Minibinder variants against epoxyqueuosine reductase

Target, epoxyqueuosine reductase from the Stenosarchaea group: MPGVASVVVLGVSVPRGAFSTLPKGRGEYTNTLMAGTATLRVIAFFLARQIEREGFLATIVPTEGSEFGYWYADRATLKADLSLKYAAYHAGLGSFGRNHLLINPDFGARVRMTGILTDAPLDAGSPGAAPFLHPMCEGCGKCAEVCPAGAISWDGSIDRERCADYMFRELGGLRCGMCIRVCPL

Starting minibinder: QRYYSVTYKGRVENEDGATIIYFIHLIQLADPSGFSEEEKQRRREFVERLAQSARELLQALVD

In silico complex, binder last:
């Protein structure tokens, strides 16, 4: 979408019970994540229509690569999700954990997010700043230690292909969630 | 160049205690330095309308 001026990022917390059964409860975990994604899609759809009623354009970015019946670890989709988190980081809305997730100051890593790209003229508040790596990660490495794919390095980078291969090849497309489950944030 | 943001956050509940905890980050990509105070006010009002609509929709889903 040309002329993007703003991003509306919507997020919901994920019920803690979705994580409590991991690794055995990957089906329940995945279903709960998809329910959160569906909730966000409904809200985003109505907000996009409201933006259009105000005379502007809006489009909803995908939150998952598998929305059309296929599970994809699409590099473009993964990069789009990371770009949304990266934009939030640069806006001062949080720091990254070693698990390569944006740590929300109020909700930690247990969130689902989606975005609306728009040319609507939104006014944001003051800029903020946050360190790139969350300070609590200095003495913590639980996510790197637990990662079944060995995909997480201590600097907060992730081998996305290794993580995606694990979920696709070993888990049959179910989501892993272990690096979030063990995160104390 | 830094992005500019505002956050709305909250919780909606129904009578049975079912809850959605949510946030909305509004991230501005355009440089605001040239906006008049009138233009900034219009943009803030638009932001507030979007945030209110999101809260109402979340409330309806949990009710």
């Amino acid at each position: 979408m040309p002329g993007v001026a703003s991003v509306v990022v919507l997020g919901v917390s994920v019920p803690r019970g979705a994580f409590s059964t991991l690794p055995k409860g990957r089906g329940e975990y995945t279903n709960t994540l998809m329910a959160g994604t569906a909730t966000l899609r409904v809200i985003a759809f109505f907000l996009a229509r409201q933006i259009e009623r105000e005379g502007f354009l809006a489009t909803i970015v995908p939150t998952e690569g598998s929305e059309f019946g296929y599970w994809y670890a699409d590099r473009a989709t993964l990069k789009a999700d990371l770009s949304l988190k990266y934009a939030a980081y640069h806006a001062g809305l949080g720091s990254f954990g070693r698990n390569h997730l944006l740590i929300n100051p109020d909700f930690g890593a247990r969130v689902r997010m989606t975005g609306i790209l728009t040319d609507a003229p939104l006014d944001a508040g003051s800029p903020g700043a946050a360190p790139f790596l969350h300070p609590m990660c200095e003495g913590c490495g639980k996510c790197a230690e637990v990662c079944p794919a060995g995909a997480i390095s201590w600097d907060g980078s992730i081998d996305r292909e290794r993580c995606a291969d694990y979920m696709f090849r070993e888990l049959g497309g179910l989501r892993c969630g272990m690096c979030i489950r063990v995160c104390p944030l | 160049q830094r992005y500019y943001s505002v956050t709305y956050k909250g919780r909606v509940e129904n009578e049975d205690g079912a809850t959605i905890i949510y946030f909305i980050h509004l991230i501005q990509l355009a440089d605001p330095s040239g906006f008049s105070e009138e233009e900034k006010q219009r943009r803030r009002e638009f932001v507030e309308r979007l945030a209110q609509s999101a809260r109402e929709l979340l409330q309806a889903l949990v009710d």

All structures and binding outcomes here come from computation, not experiment.

1. The starting design, the first template, receives Val6→Lys and Phe46→Arg. Val6, in the first strand, touches target Ala124; helical Phe46 lies against target Glu54, Phe56 and Ala120 through Leu122. The modelled interface improves greatly, and this candidate becomes the template. Lys6 forms a salt bridge with target Asp123, while Arg46 pairs with target Glu54 and hydrogen-bonds to the Pro121 backbone. Matching these acidic residues with positive charges probably helps.

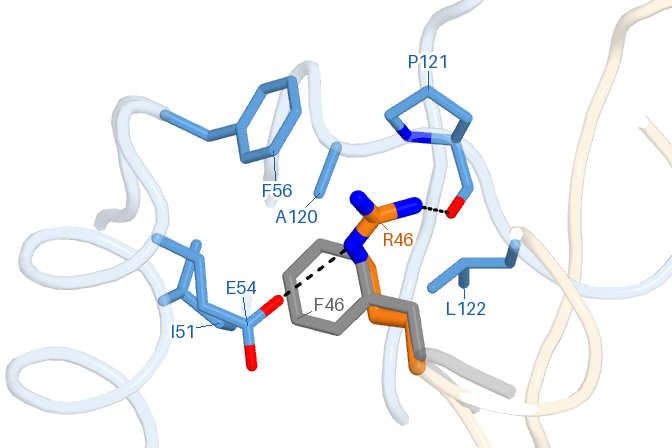
Phe46→Arg beside target Glu54, Phe56 and Pro121, with the old side chain gray, the new one orange and target residues blue. These views use one predicted model apiece and draw its polar contacts as dashes; the text follows the consensus of the predictions, so the two can differ.

2. Arg46→Lys and Arg49→Lys replace helical arginines that both pair with target Glu54. Together they are predicted to destabilize the complex severely, and no reliable pose emerges. The charge is preserved, so arginine's reach or hydrogen-bonding geometry may matter at one or both sites.

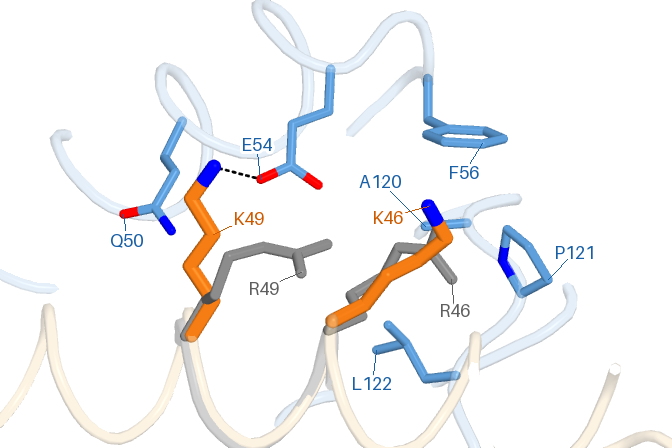
Arg46→Lys and Arg49→Lys near target Gln50, Glu54 and Phe56.

3. Ala30→Ile alters a loop residue without a steady target contact, and Leu58→Arg a helical residue resting on target Ile43. The modelled interface deteriorates sharply, leaving the binder's placement uncertain. A charge facing hydrophobic Ile43 is a plausible cause, though its effect is not isolated.

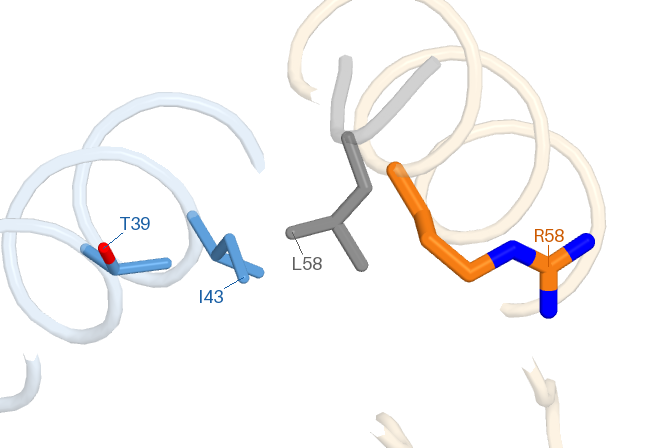
Leu58→Arg near target Thr39 and Ile43.

4. Ser5→Asn comes with Leu26→Lys. Ser5 touches target Leu93 and hydrogen-bonds to the Ala91 and Ser126 backbones; Leu26, in the second strand, meets target Val8. The pair is predicted to destabilize the complex greatly. With no dependable pose, crowding by asparagine and burial of lysine's charge are only possibilities.

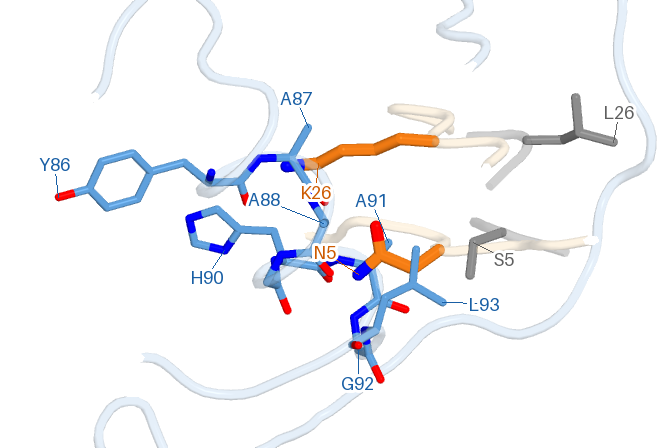
Ser5→Asn and Leu26→Lys, overlaid on the template's pose, with target Tyr86 through Leu93.

5. Ser5→Ile changes the same serine, alongside Phe23→Met in the second strand, where the ring contacts target Gly11, Phe107, Val111 and Met113. The modelled interface deteriorates substantially. Met23 keeps those contacts, while Ile5 touches target Ala91 without hydrogen-bonding to it. Losing either the hydroxyl or the rigid ring could be responsible.

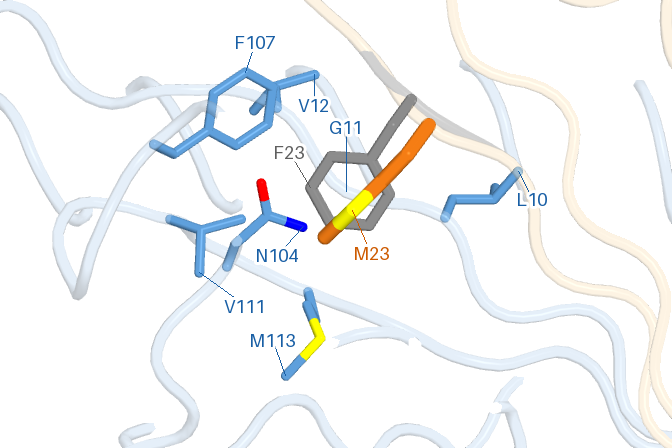
Phe23→Met among target Gly11, Phe107, Val111 and Met113.

6. Tyr4→Pro replaces a first-strand residue lying against target Pro127. This mutation alone is predicted to destabilize the complex strongly. Pro4 only grazes the target loop, and binder Lys6 loses its salt bridge. Proline lacks both the aromatic ring and a backbone NH, so packing and strand geometry may both suffer.

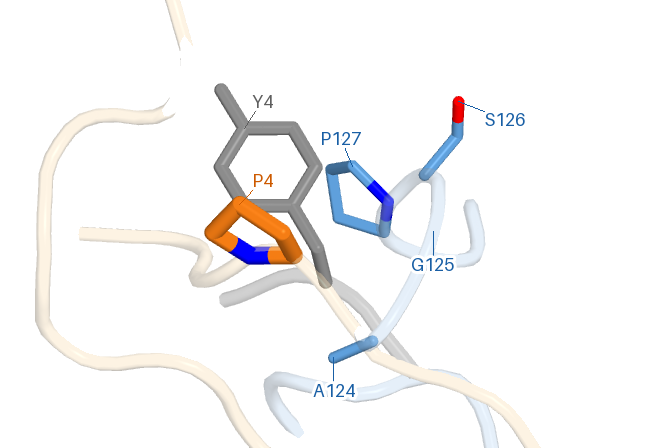
Tyr4→Pro beside target Ala124 through Pro127.

7. Tyr4→Pro again removes the ring next to target Pro127, now with Thr19→Ser at a second-strand site lacking steady target contact. The modelled interface deteriorates sharply. Ser19 gains no partner and Pro4 hardly reaches the target; given candidate 6, proline is the likely cause.

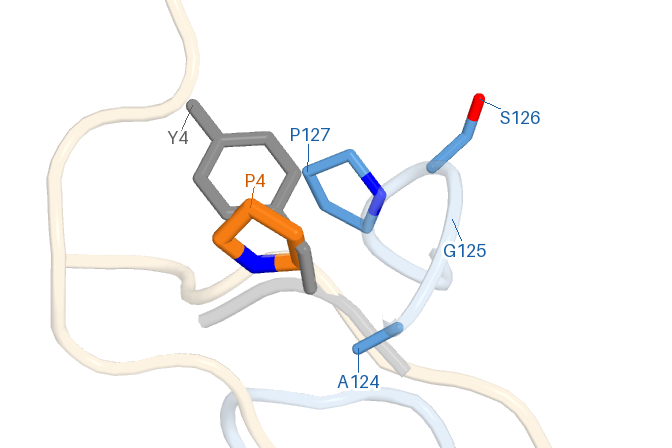
Tyr4→Pro with target Ala124, Gly125, Ser126 and Pro127.

8. Lys6→Val puts the starting residue back in place of the lysine paired with target Asp123. A large destabilization of the complex is predicted. Val6 touches target Ala124 but cannot form a salt bridge. Since binder Arg46 remains, this suggests that lysine makes its own contribution in candidate 1.

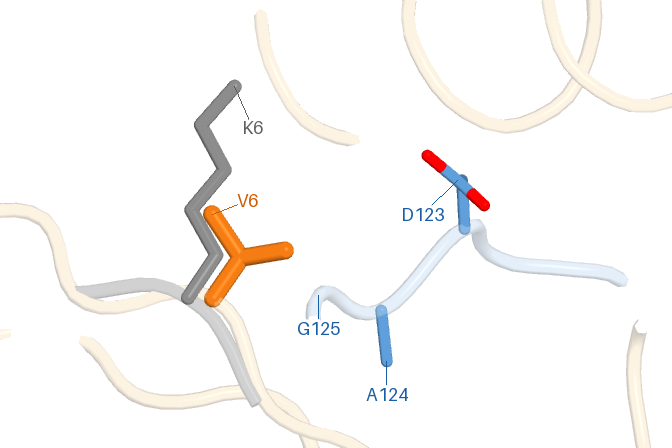
Lys6→Val near target Asp123 and Ala124.

9. Tyr3→Ile and Arg43→His change a loop residue touching target Ala87, His90 and Ala91, and a helical residue lying along target Pro121 through Asp123. The modelled interface deteriorates greatly. Ile3 no longer reaches Ala87, His43 lacks arginine's hydrogen bond to the target Leu122 backbone, and binder Lys6 loses its salt bridge. Either shorter side chain might account for the result.

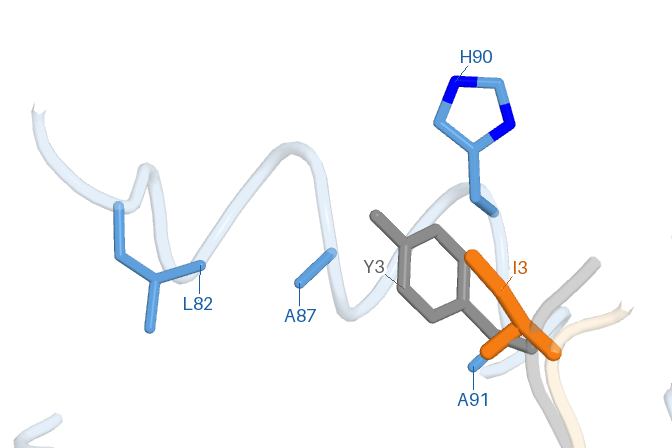
Tyr3→Ile beside target Ala87, His90 and Ala91.

10. Tyr3→Phe removes a hydroxyl from the ring by target His90, while Tyr4→Glu replaces the ring on target Pro127. The combination is predicted to destabilize the complex severely and yields no trustworthy pose. Loss of the ring at position 4 would fit the proline results, but the mutations cannot be separated.

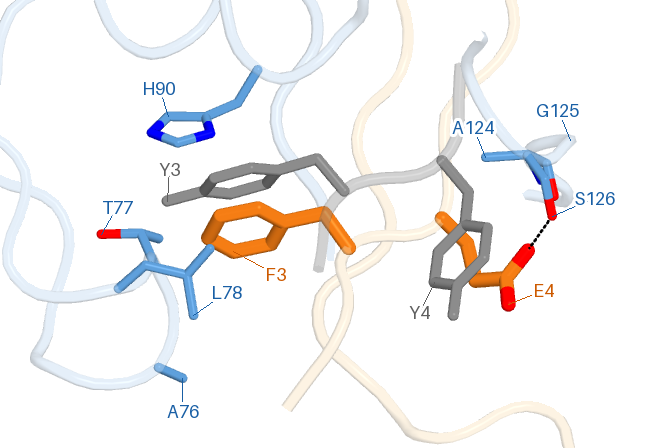
Tyr3→Phe and Tyr4→Glu with target His90 and Ala124 through Ser126.

11. Arg46→Tyr replaces the side chain linking target Glu54 and the Pro121 backbone. The modelled interface deteriorates steeply. Tyr46 rests against target Glu54, Ala120 and Leu122 but makes neither polar link, a loss that this template apparently cannot offset.

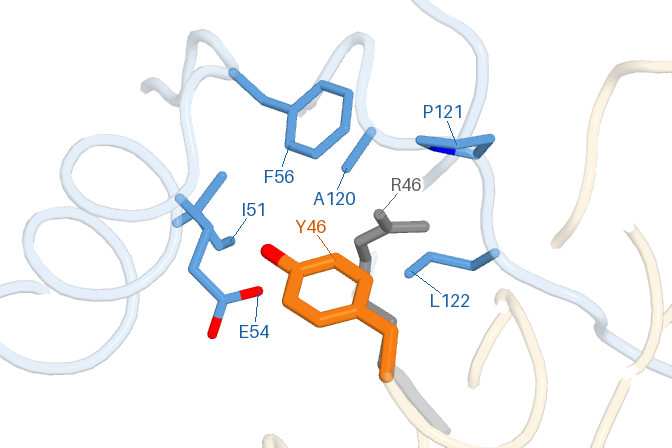
Arg46→Tyr among target Glu54, Phe56 and Ala120 through Leu122.

12. Tyr3→Trp enlarges the ring on target Ala87, His90 and Ala91, and Leu57→Phe the helical side chain on target Ile43 and Phe46. These mutations are predicted to destabilize the complex. Both residues keep their partners, and Phe57 adds target Leu47, so the contacts do not explain the decline.

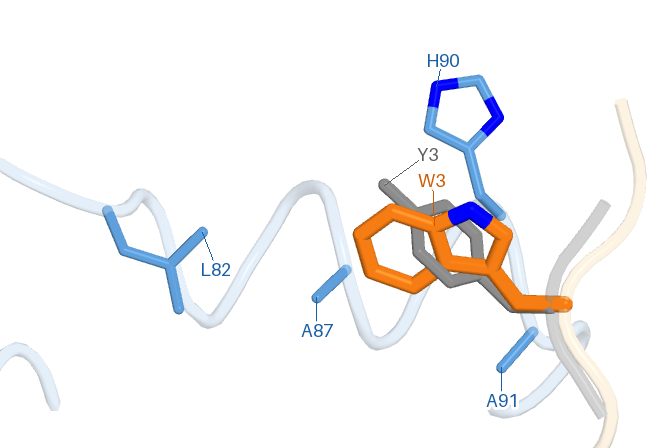
Tyr3→Trp near target Ala87, His90 and Ala91.

13. Ile21→Glu changes a second-strand residue that touches target Phe107 and pairs backbone to backbone with target Ser13. The modelled interface improves, making this the new template. Glu21 retains both interactions and adds a side-chain hydrogen bond to Ser13, the probable source of the gain.

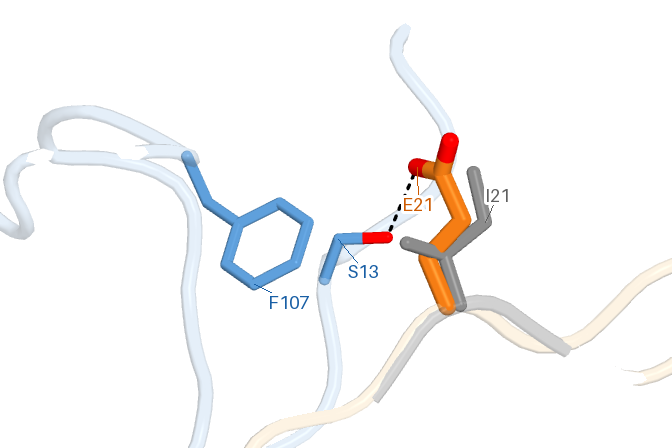
Ile21→Glu beside target Ser13 and Phe107.

14. Phe23→Asn replaces the ring among target Gly11, Asn104, Phe107, Val111 and Met113; Ser53→Ala removes a helical hydroxyl bonded to target Gln50. Together they are predicted to destabilize the complex greatly. Asn23 hydrogen-bonds to target Asn104 and Asp106 but leaves Val111 and Met113, Ala53 scarcely meets the target, and binder Glu21 loses its side-chain bond. The new polar contacts seem too little to repay these losses.

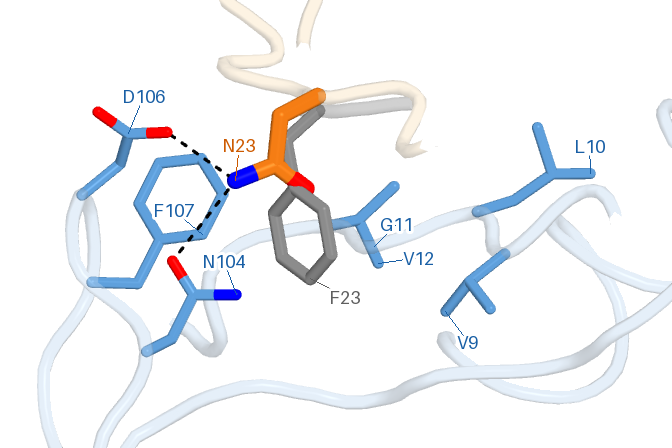
Phe23→Asn near target Gly11, Asn104, Asp106 and Phe107.

15. Pro32→Ile alters a loop residue with no steady target partner. It comes with Arg43→Phe, where arginine lies along target Pro121 through Asp123 and bonds to the Leu122 backbone. The pair is predicted to stabilize the complex and is carried into the template. Ile32 reaches target Asp123, and Phe43 keeps arginine's packing partners. Better packing may outweigh the lost polar links, including those of binder Arg43 and Lys6, though neither mutation can be credited alone.

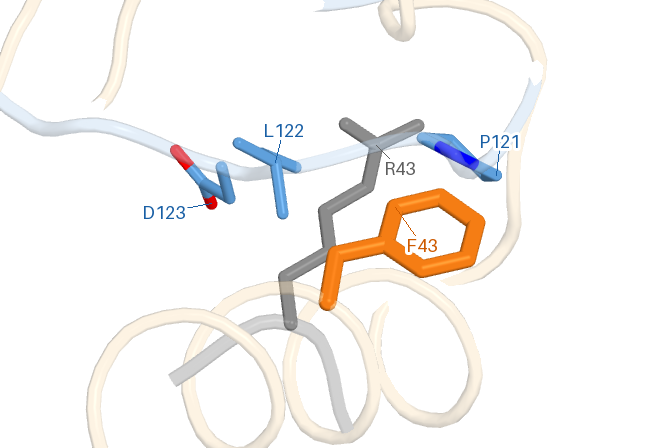
Arg43→Phe along target Pro121, Leu122 and Asp123.

16. Arg46→Phe replaces the arginine bonded to target Glu54 and Pro121, while Leu58→Phe enlarges a residue on target Ile43. The modelled interface holds about level, and the template stays. Binder Phe46 contacts target Ile51, Glu54, Phe56 and Leu122, Phe58 adds target Val12, and binder Phe43 reaches Phe56. Hydrophobic packing may compensate for the missing salt bridge here, unlike in candidate 11.

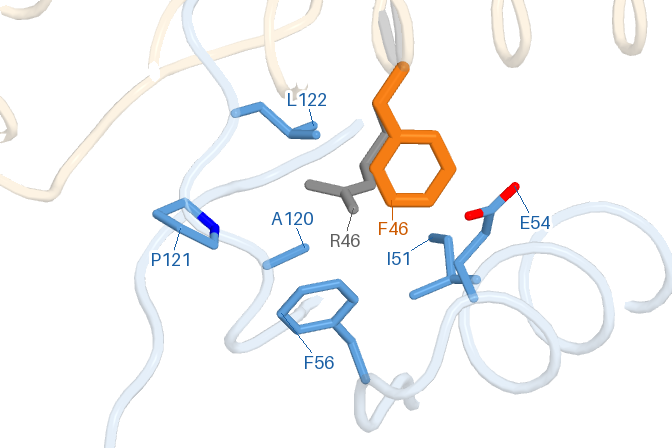
Arg46→Phe among target Ile51, Glu54, Phe56 and Leu122.

17. Leu29→Trp changes a loop residue against target Ala5 through Val7, and Phe43→Val shrinks the side chain on target Pro121 through Asp123. A large deterioration of the modelled interface follows. Trp29 adds target Val4 and Val43 keeps the same neighbors, so their contacts offer no clear explanation.

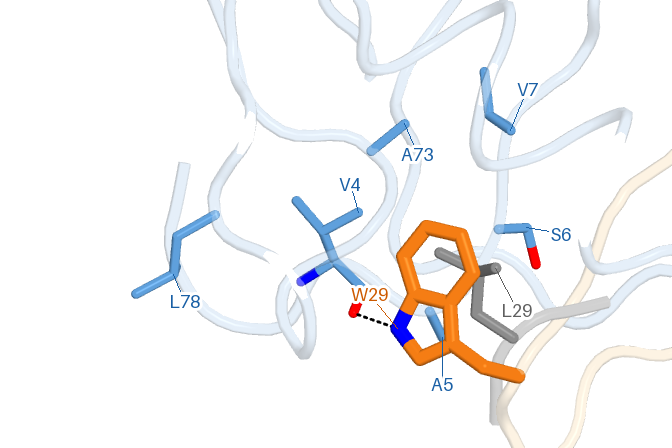
Leu29→Trp beside target Val4 through Val7.

Candidate 15 is the best overall, with a modelled interface greatly improved over the start. It carries Val6→Lys, Ile21→Glu, Pro32→Ile, Arg43→Phe and Phe46→Arg.

Final sequence: QRYYSKTYKGRVENEDGATIEYFIHLIQLADISGFSEEEKQRFRERVERLAQSARELLQALVD

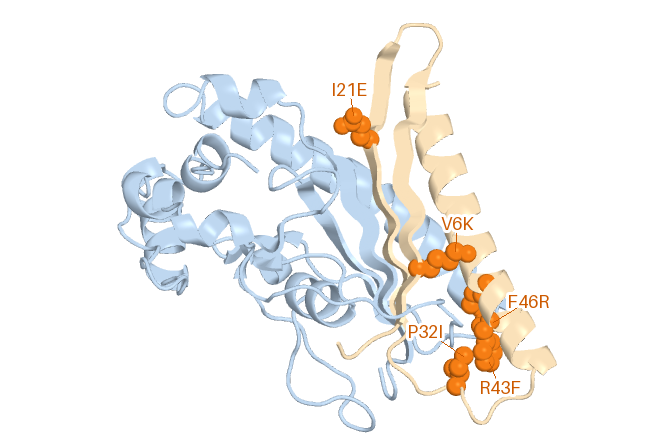
The final complex, with the target pale blue, the binder pale orange and side chains that differ from the start as orange spheres.

The predictions favor a binder whose second strand and adjoining loop pair with the target backbone from Ala5 to Ser13. Along that strand, they favor glutamate at 21 to bond with target Ser13, phenylalanine at 23 for the hydrophobic patch around target Phe107, and leucine at 26. Near the binder's N-terminus, they prefer tyrosines at 3 and 4, a small serine at 5, and lysine over valine at 6, although its salt bridge is absent from the final model.

On the binder's helix, the favored arrangement has arginines at 46 and 49 facing target Glu54, serine at 53 for target Gln50, and leucines at 57 and 58 on target Ile43. Phenylalanine at 43, together with isoleucine at 32, suits the target's Pro121 to Asp123 loop. Phenylalanine at 46 is tolerated in that setting when paired with phenylalanine at 58.

The predictions argue most directly against proline at 4, valine at 6 and tyrosine at 46. Less certainly, because they appear only in combinations, they disfavor positive charges at 26 and 58, lysines at both 46 and 49, and loss of the ring at 23.